User: The target is a thioredoxin-type thiol-disulfide isomerase from Hymenobacter, with this sequence: MPVTKATDADFQQLLQDNEKVVVKYYADWCGNCRLFSPKFKRLAEAHEGIAFLDVNAETSPEARKLASVTNLPFFAVFRNGELVETVAASKEEAVASLISRLN

The starting binder is an antibody Fv: VH: QVQLVQSGAEVKKPGASVKVSCKASGYTSKYFYMHWVRQAPGQGLEWIGYIILDDGEAYYNQKFKNRVTMTRDTSTSTAYMELSRLRSEDTAVYYCARDTVIEDEDILVMDIWGQGTTLTVSS VL: DIQMTQSPSSLSASVGDRVTITCKASQSLYNGVNNLLNWYQQKPGKAPKLLIYAASSLQSGVPSRFSGSGSGTDFTLTISPVQAEDFATYYCQQDFFFPLTFGAGTKLELK

In silico complex, binder last:
């Protein structure tokens, strides 16, 4: 599945429209975040049936608040519109473990 | 073995523009950050911005964002940085630098640097 | 922006000495796995050369007399023993936030 860019305009709708959602929060100023973009794309390609969203935490403050984002990059998983678990991580394995919580 | 070769020295008047090139020899992948860093005479290093060679996405230090443009030509493995409305304080050596992936895939670091391009801005 | 405060601005040493250079970041550089702090050496007319990445990891081809330590906001580069080819300027640099920022540099001079 392709990664979808989401903003405050459509974030809530995307959470309601998809049973399983993984969100990556980033910012353009986040040097550490540059490592994760290709990893997130690979994870999205490996997990059909899960919506993968990119959210710019600086420009989408309401979407940021729903996951209580702390350090970037930050990841949250939602099931049926509700937050299940989060992690602030730079390693793909930590995010893969987070995604497994949606089973 | 990647090497970065930059275009030659430039002399410009205030108000002009300059475009510096950085060609990667031995480049085999398009998905890397190419950074630009400058150094004024006798001073330290200042990061200008990056461009991702794969898709052309760029991000600029706010100090330069209205005067700098970064582009690339994937067919020649060349990155470009253009600085407009030049001032005397833009006199510096301009470096391109490419990220290298360090073992463990968790770290990118500017390891490969071009030789530098000297820009002199004077009346 | 993350400020990088480097000290001293210069120091004199003899071949064989142990020298220590410090770098302080205005906020933590720890991402939960690594401290995103690098050290570079620069000689006149040359591009910077990477010495240390992730605060303490030695780059391939760099002599073991160079070592890095520290975490969070406080970092140290140590050269022991100093060799003739080590007289140069040294910069710390943070990779945590853009803009990427460097310390002002430490010039190591022959005494």
């Amino acid at each position: 599945m392709p990664v979808t860019k989401a903003t405050d305009a459509d974030f809530q709708q995307l959470l309601q429209d998809n049973e399983k959602v993984v969100v990556k929060y980033y910012a353009d100023w986040c040097g550490n975040c540059r490592l994760f973009s290709p990893k997130f794309k690979r994870l999205a390609e490996a997990h059909e049936g899960i919506a993968f969203l990119d959210v710019n935490a600086e420009t989408s403050p309401e979407a940021r608040k729903l996951a209580s984002v702390t350090n970037l990059p930050f990841f949250a998983v939602f099931r049926n519109g509700e937050l299940v678990e989060t992690v602030a991580a730079s390693k793909e394995e930590a995010v893969a473990s987070l995604i497994s919580r949606l089973n | 073995q990647v090497q970065l070769v930059q275009s030659g020295a430039e002399v410009k008047k205030p108000g002009a523009s300059v475009k510096v090139s950085c060609k990667a020899s031995g480049y085999t992948s398009k998905y890397f950050y190419m950074h630009w860093v400058r150094q004024a005479p006798g001073q330290g290093l200042e990061w200008i911005g990056y461009i991702i060679l794969d898709d052309g996405e760029a991000y600029y230090n706010q100090k330069f964002k209205n005067r700098v443009t970064m582009t690339r030509d994937t067919s020649t493995s060349t990155a470009y940085m253009e600085l407009s409305r030049l001032r005397s304080e833009d006199t510096a050596v301009y470096y391109c630098a490419r990220d290298t992936v360090i073992e463990d895939e968790d770290i990118l670091v500017m390891d490969i640097w071009g030789q530098g391009t000297t820009l002199t801005v004077s009346s | 922006d993350i400020q990088m405060t480097q000290s001293p601005s210069s120091l004199s040493a003899s071949v064989g000495d142990r020298v220590t250079i410090t770098c302080k970041a205005s906020q933590s550089l720890y991402n939960g796995v690594n401290n995103l702090l690098n050290w570079y050496q620069q000689k006149p007319g040359k591009a910077p050369k990477l010495l240390i990445y992730a605060a303490s990891s030695l780059q391939s081809g760099v002599p073991s007399r160079f070592s890095g330590s520290g975490s969070g906001t406080d970092f140290t580069l140590t050269i022991s023993p100093v060799q003739a080819e080590d007289f140069a300027t040294y910069y710390c640099q943070q990779d945590f936030f853009f803009p990427l920022t460097f310390g002002a540099g430490t010039k190591l001079e022959l005494k």

What is the site like?

Expert: It includes target loop residues D28, W29 and C30 and a helical stretch from G31 to R42, along with K5, Y26, N56, S90 and K91. Binder residues carry HC or LC for heavy or light chain, and numbering is sequential along each chain. All structures and binding effects here, however plausible, are computed rather than measured.

User: Is binding lower or higher after HC H35→W/Y59→N/L108→H?

Expert: Lower, by prediction. The changes enlarge a CDR-H1 side chain, remove a CDR-H2 ring and make CDR-H3 more polar. Neither the start nor this variant is placed reliably on the target, so contacts cannot explain the drop. The start remains the parent, the design on which the next variant is built.

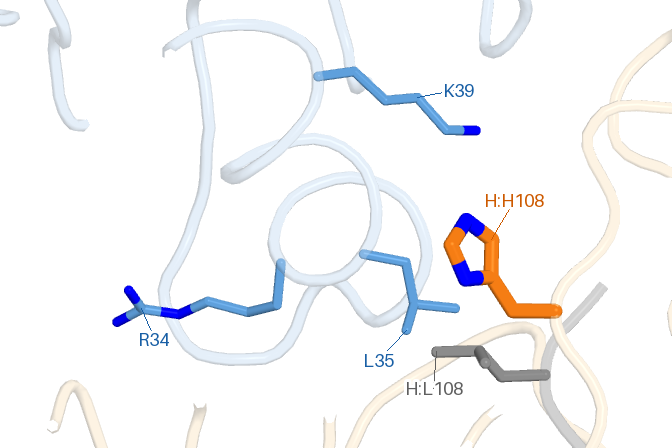
HC L108→H is shown with target R34, L35 and K39, with the old side chain gray, the new one orange and the target's residues blue. Here and below, any dashes link polar atoms that lie close in one sampled model; some don't hold up in repeat predictions, and the text doesn't count them.

User: How does LC N31→L/V33→D/L36→A affect the thermodynamic favourability of binding?

Expert: It is predicted to go down. CDR-L1 trades an amide for a hydrophobic group, gains a charge and has a leucine trimmed. The binding geometry stays uncertain, leaving the cause open, and the parent stands.

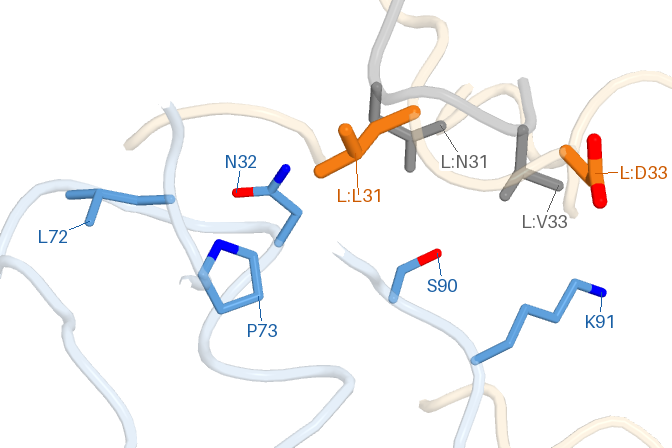
LC N31→L/V33→D is shown with target N32, L72, P73, S90 and K91.

User: Determine whether binding rises after LC L36→A/F98→I.

Expert: No, predicted binding falls. Both changes shrink hydrophobic side chains, in CDR-L1 and CDR-L3 respectively, but there are no dependable contacts to interpret. Neither is kept.

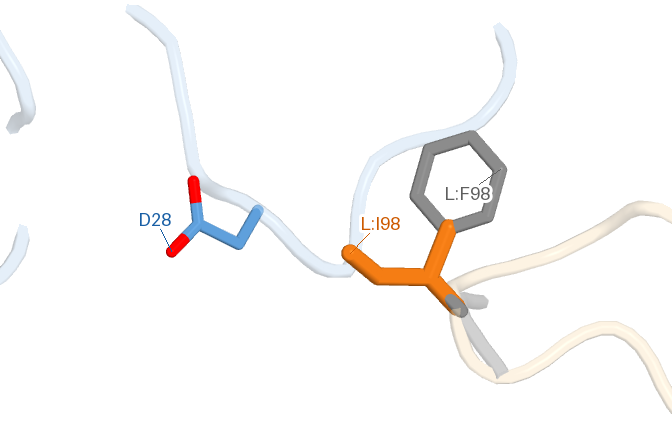
LC F98→I appears with target D28, the old binder laid onto the new pose.

User: Before I put HC Y31→R/Y59→D/D99→Y on the order sheet, does it hurt binding?

Expert: Yes, binding is expected to suffer. Charges replace rings in CDR-H1 and CDR-H2, while CDR-H3 makes the reverse trade. The complex is still too uncertain to show why this fares worse, and the parent is unchanged.

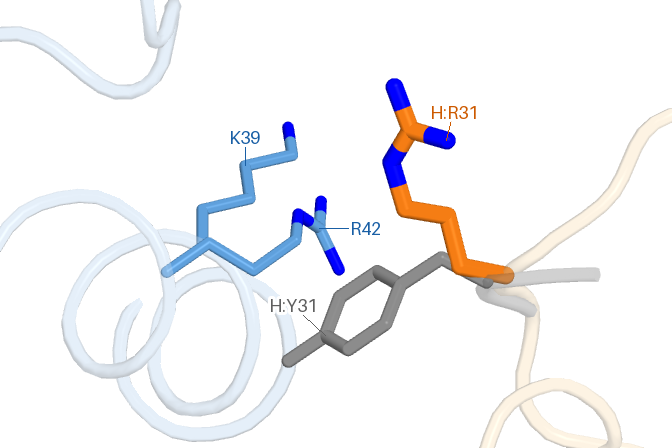
HC Y31→R appears with target K39 and R42, the old binder laid onto the new pose.

User: Could HC Y31→L/D106→P with LC D95→I cost the binder some grip?

Expert: Yes, the modelled grip loosens. Both CDR3 loops lose an acid, and proline restricts the backbone. Shedding negative charge may be unhelpful against a site rich in lysine and arginine, though no trustworthy structure confirms that. The start is still the parent.

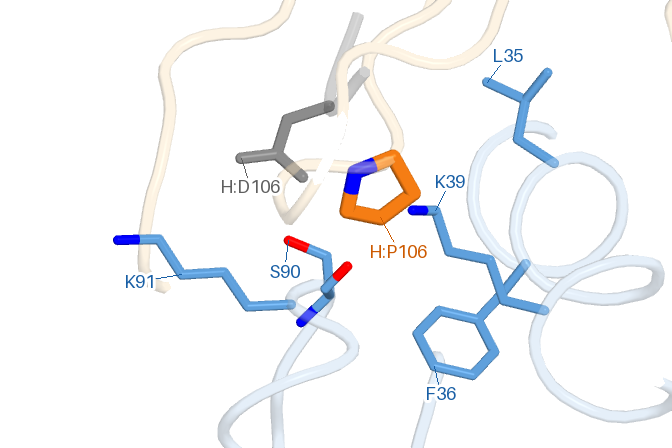
HC D106→P is shown with target L35, F36, K39, S90 and K91.

User: Is binding lower or higher after HC I107→V with LC V33→Y/F98→M?

Expert: Higher, as predicted by a model that now places the binder clearly. LC M98 rests against target W29 and R34, and its backbone hydrogen-bonds to that of W29. LC Y33 lies against target S90 and K91, while HC V107 only grazes L35. A flexible methionine and a broad tyrosine may seat the light chain better, but no change can be credited alone. This variant becomes the parent.

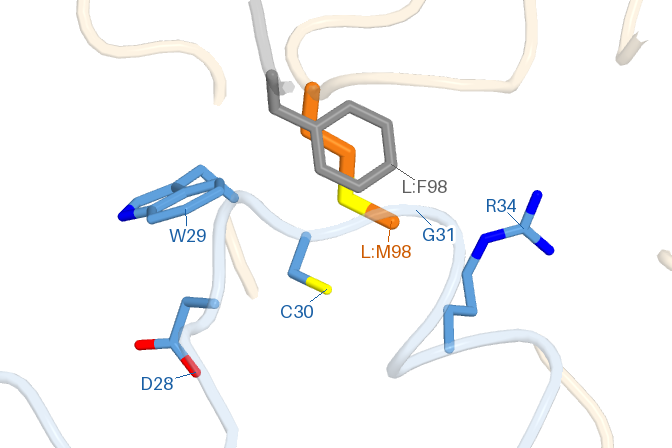
LC F98→M is shown with target D28, W29, C30, G31 and R34.

User: How does HC M34→L affect the favourability of binding?

Expert: It is essentially unaffected in the prediction. Neither side chain at this CDR-H1 position keeps contact with the target, which plausibly explains why the conservative swap matters so little. The parent retains methionine.

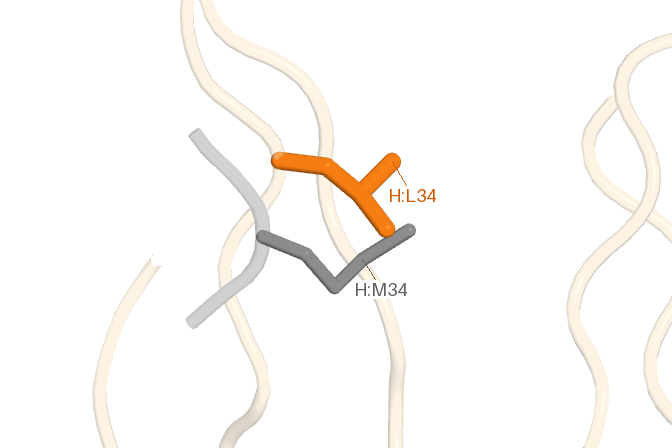
HC M34→L is shown with no target residue close enough to draw.

User: Determine whether binding rises after HC E57→D/V107→I/L108→Y.

Expert: No, computed binding falls. In the parent, HC E57 forms a salt bridge with target K5, HC L108 nestles against R34 and L35, and HC V107 brushes L35. The variant no longer has a reliable placement. A shorter acid may reach poorly, or the larger side chains may crowd the helix, but these effects cannot be separated. The parent stays.

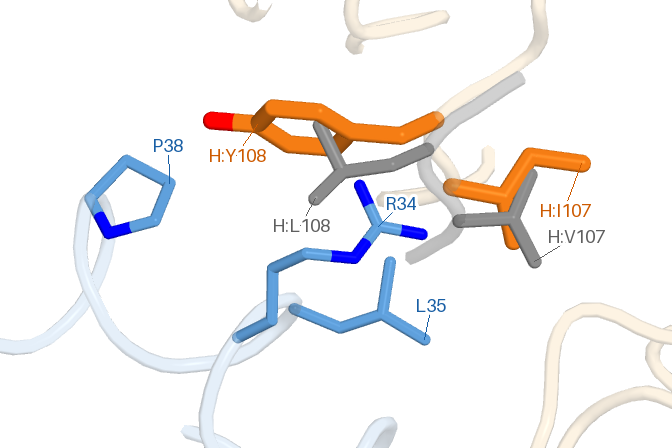
HC V107→I/L108→Y is shown with target R34, L35 and P38.

User: Before I order HC V101→I with LC F97→I, does it hurt binding?

Expert: No, it is predicted to help. HC V101 has no lasting contact, whereas the longer isoleucine just reaches target K39. LC F97 sits against target W29, which its replacement only skims, and HC Y31 loses its contact with P38. These contacts do not readily explain the gain. Both changes carry forward.

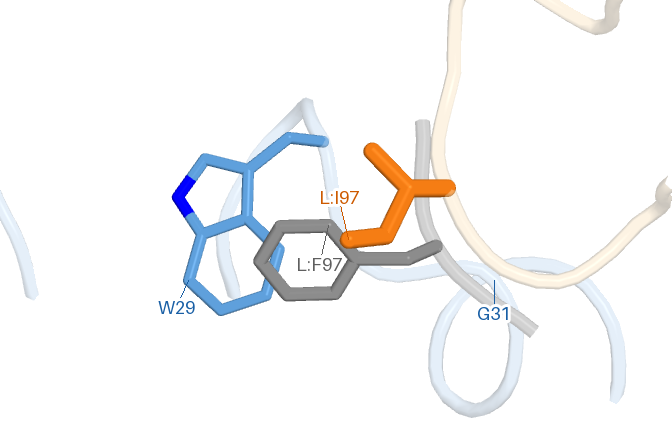
LC F97→I is shown with target W29 and G31.

User: Could HC E103→D/V107→S cost some grip?

Expert: No, the predicted grip stays about as before. HC E103 forms a salt bridge with target R42 that the shorter aspartate does not maintain. Serine at HC 107 touches L35 as lightly as valine does. The bridge therefore seems dispensable, at least in this combination. Neither change is adopted.

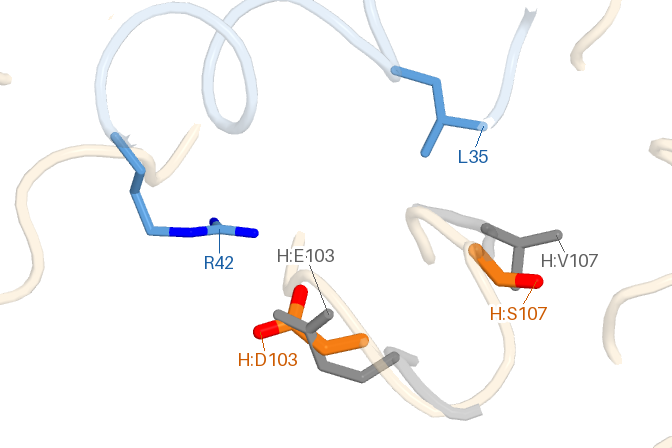
HC E103→D/V107→S is shown with target L35 and R42.

User: Is binding lower or higher after HC E103→L?

Expert: Lower, in the prediction. Leucine gives up the salt bridge to target R42 and finds no steady contact instead. Since the aspartate variant also loses that bridge without a clear penalty, negative charge near this basic helix may matter more than the bridge itself, although the accompanying serine clouds the comparison. Glutamate stays.

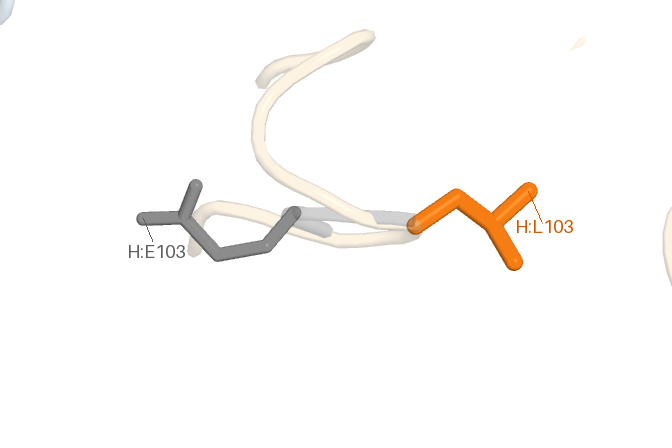
HC E103→L appears with the old binder laid onto the new pose and no target residue close enough to draw.

User: How does LC D95→E/L100→A affect the favourability of binding?

Expert: Computed favourability goes up. LC E95 keeps the aspartate's salt bridge to target R34 and adds a backbone hydrogen bond with it. LC 100 has no persistent contact before or after, while HC I101 now settles against target P38. The longer acid may meet the arginine more comfortably, though the alanine could help indirectly. This variant is the new parent.

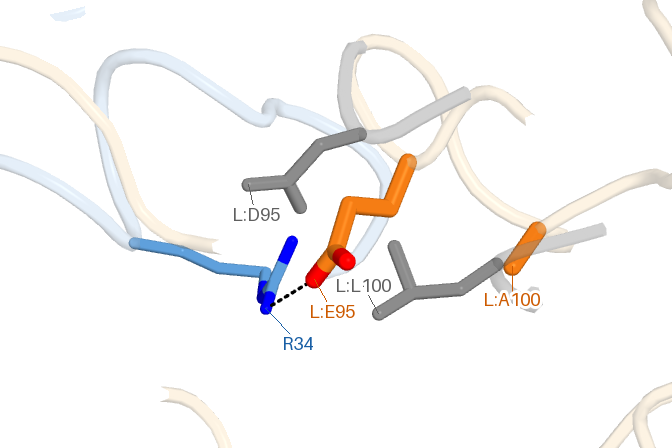
LC D95→E/L100→A is shown with target R34.

User: Determine whether binding rises after HC Y59→E.

Expert: No, it is predicted to fall. The tyrosine lies against target D28, whereas glutamate holds no contact. The binder shifts, losing the HC L108 contact and LC E95 salt bridge with target R34, plus the backbone hydrogen bond between LC F96 and target G31. Replacing a supporting ring with an acid near another acid probably unsettles the wider interface. The parent keeps tyrosine.

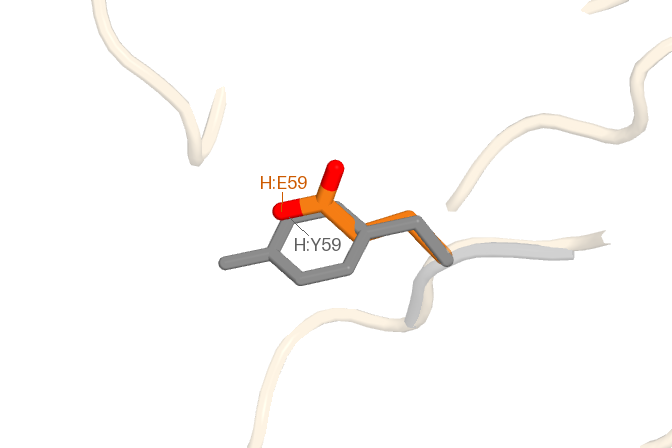
HC Y59→E appears with the old binder laid onto the new pose and no target residue near enough to draw.

User: Before I order HC Y59→R with LC E95→Y, does it hurt binding?

Expert: Yes, predicted binding suffers greatly. HC R59 preserves contact with target D28 and adds a salt bridge to it, but sits near the like-charged K5. LC Y95 forfeits the salt bridge and hydrogen bond to target R34 and merely grazes G31. HC Y33 and LC N31 lose hydrogen bonds to target R34 and N32 respectively, and LC M98 comes away from R34. Disruption around that arginine is a likely cause, though neither change is tested alone. Both are dropped.

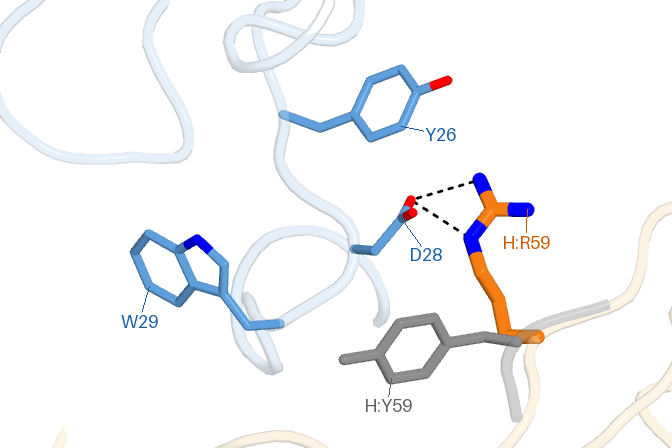
HC Y59→R is shown with target Y26, D28 and W29.

User: Could HC Y33→D cost the binder some grip?

Expert: No, the modelled grip tightens. Tyrosine leans on target R34 and hydrogen-bonds to its backbone, whereas aspartate forms a salt bridge with it, and HC H35 gains a hydrogen bond to it too. In exchange, salt bridges from HC D54 to target K41 and from HC D106 to target K91 disappear, LC M98 leaves R34, and HC K30 approaches the like-charged K41. Better pairing of the arginine appears to outweigh those costs, and the change is kept.

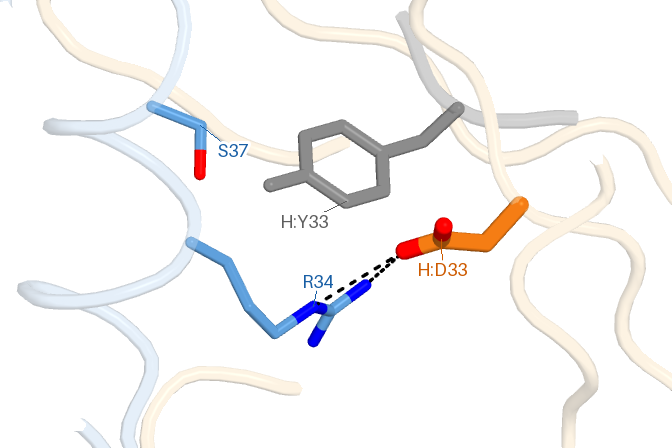
HC Y33→D is shown with target R34 and S37.

User: Which design is best overall?

Expert: The one carrying HC Y33→D/V101→I/I107→V and LC V33→Y/D95→E/F97→I/F98→M/L100→A. It is predicted to bind far better than the start, with a confidently modelled interface. Its sequence is: VH: QVQLVQSGAEVKKPGASVKVSCKASGYTSKYFDMHWVRQAPGQGLEWIGYIILDDGEAYYNQKFKNRVTMTRDTSTSTAYMELSRLRSEDTAVYYCARDTIIEDEDVLVMDIWGQGTTLTVSS VL: DIQMTQSPSSLSASVGDRVTITCKASQSLYNGYNNLLNWYQQKPGKAPKLLIYAASSLQSGVPSRFSGSGSGTDFTLTISPVQAEDFATYYCQQEFIMPATFGAGTKLELK

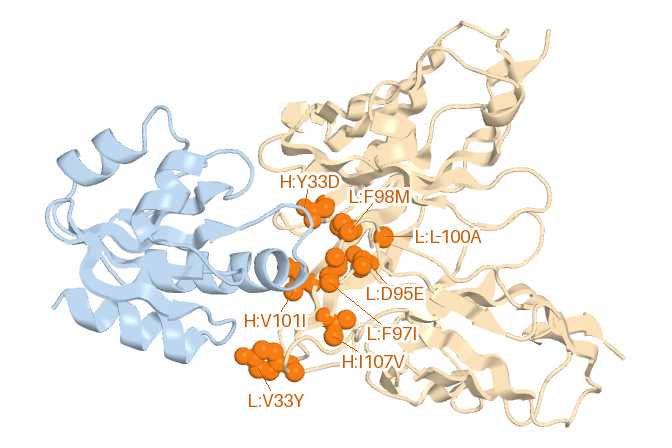
The whole final complex is shown with the target pale blue, the binder pale orange and the side chains that differ from the start as orange spheres.

User: What does this target want from a binder?

Expert: The predictions favour acids around target R34, supplied by HC D33, HC D99 and LC E95, with a hydrogen bond from HC H35. Further acids meet other basic residues: HC D55 and HC E57 pair with target K5, HC D106 with K39, and HC E103 with R42.

They also favour tyrosines at HC 50 and HC 59 against target D28, and aliphatic side chains at HC 101 and HC 108 along the helix around L35. HC Y31 lies against target K41, LC Y33 against K91 and LC M98 against W29. Hydrogen bonds from LC M98, LC F96 and LC N31 secure target W29, G31 and N32 respectively. Several of these roles rest on modelled contacts or grouped changes only.

The predictions argue against an acid at HC 59 and against trading the HC 103 acid for leucine. More tentatively, since other changes accompany them, they disfavour bulky rings at LC 95 and HC 108, both beside target R34.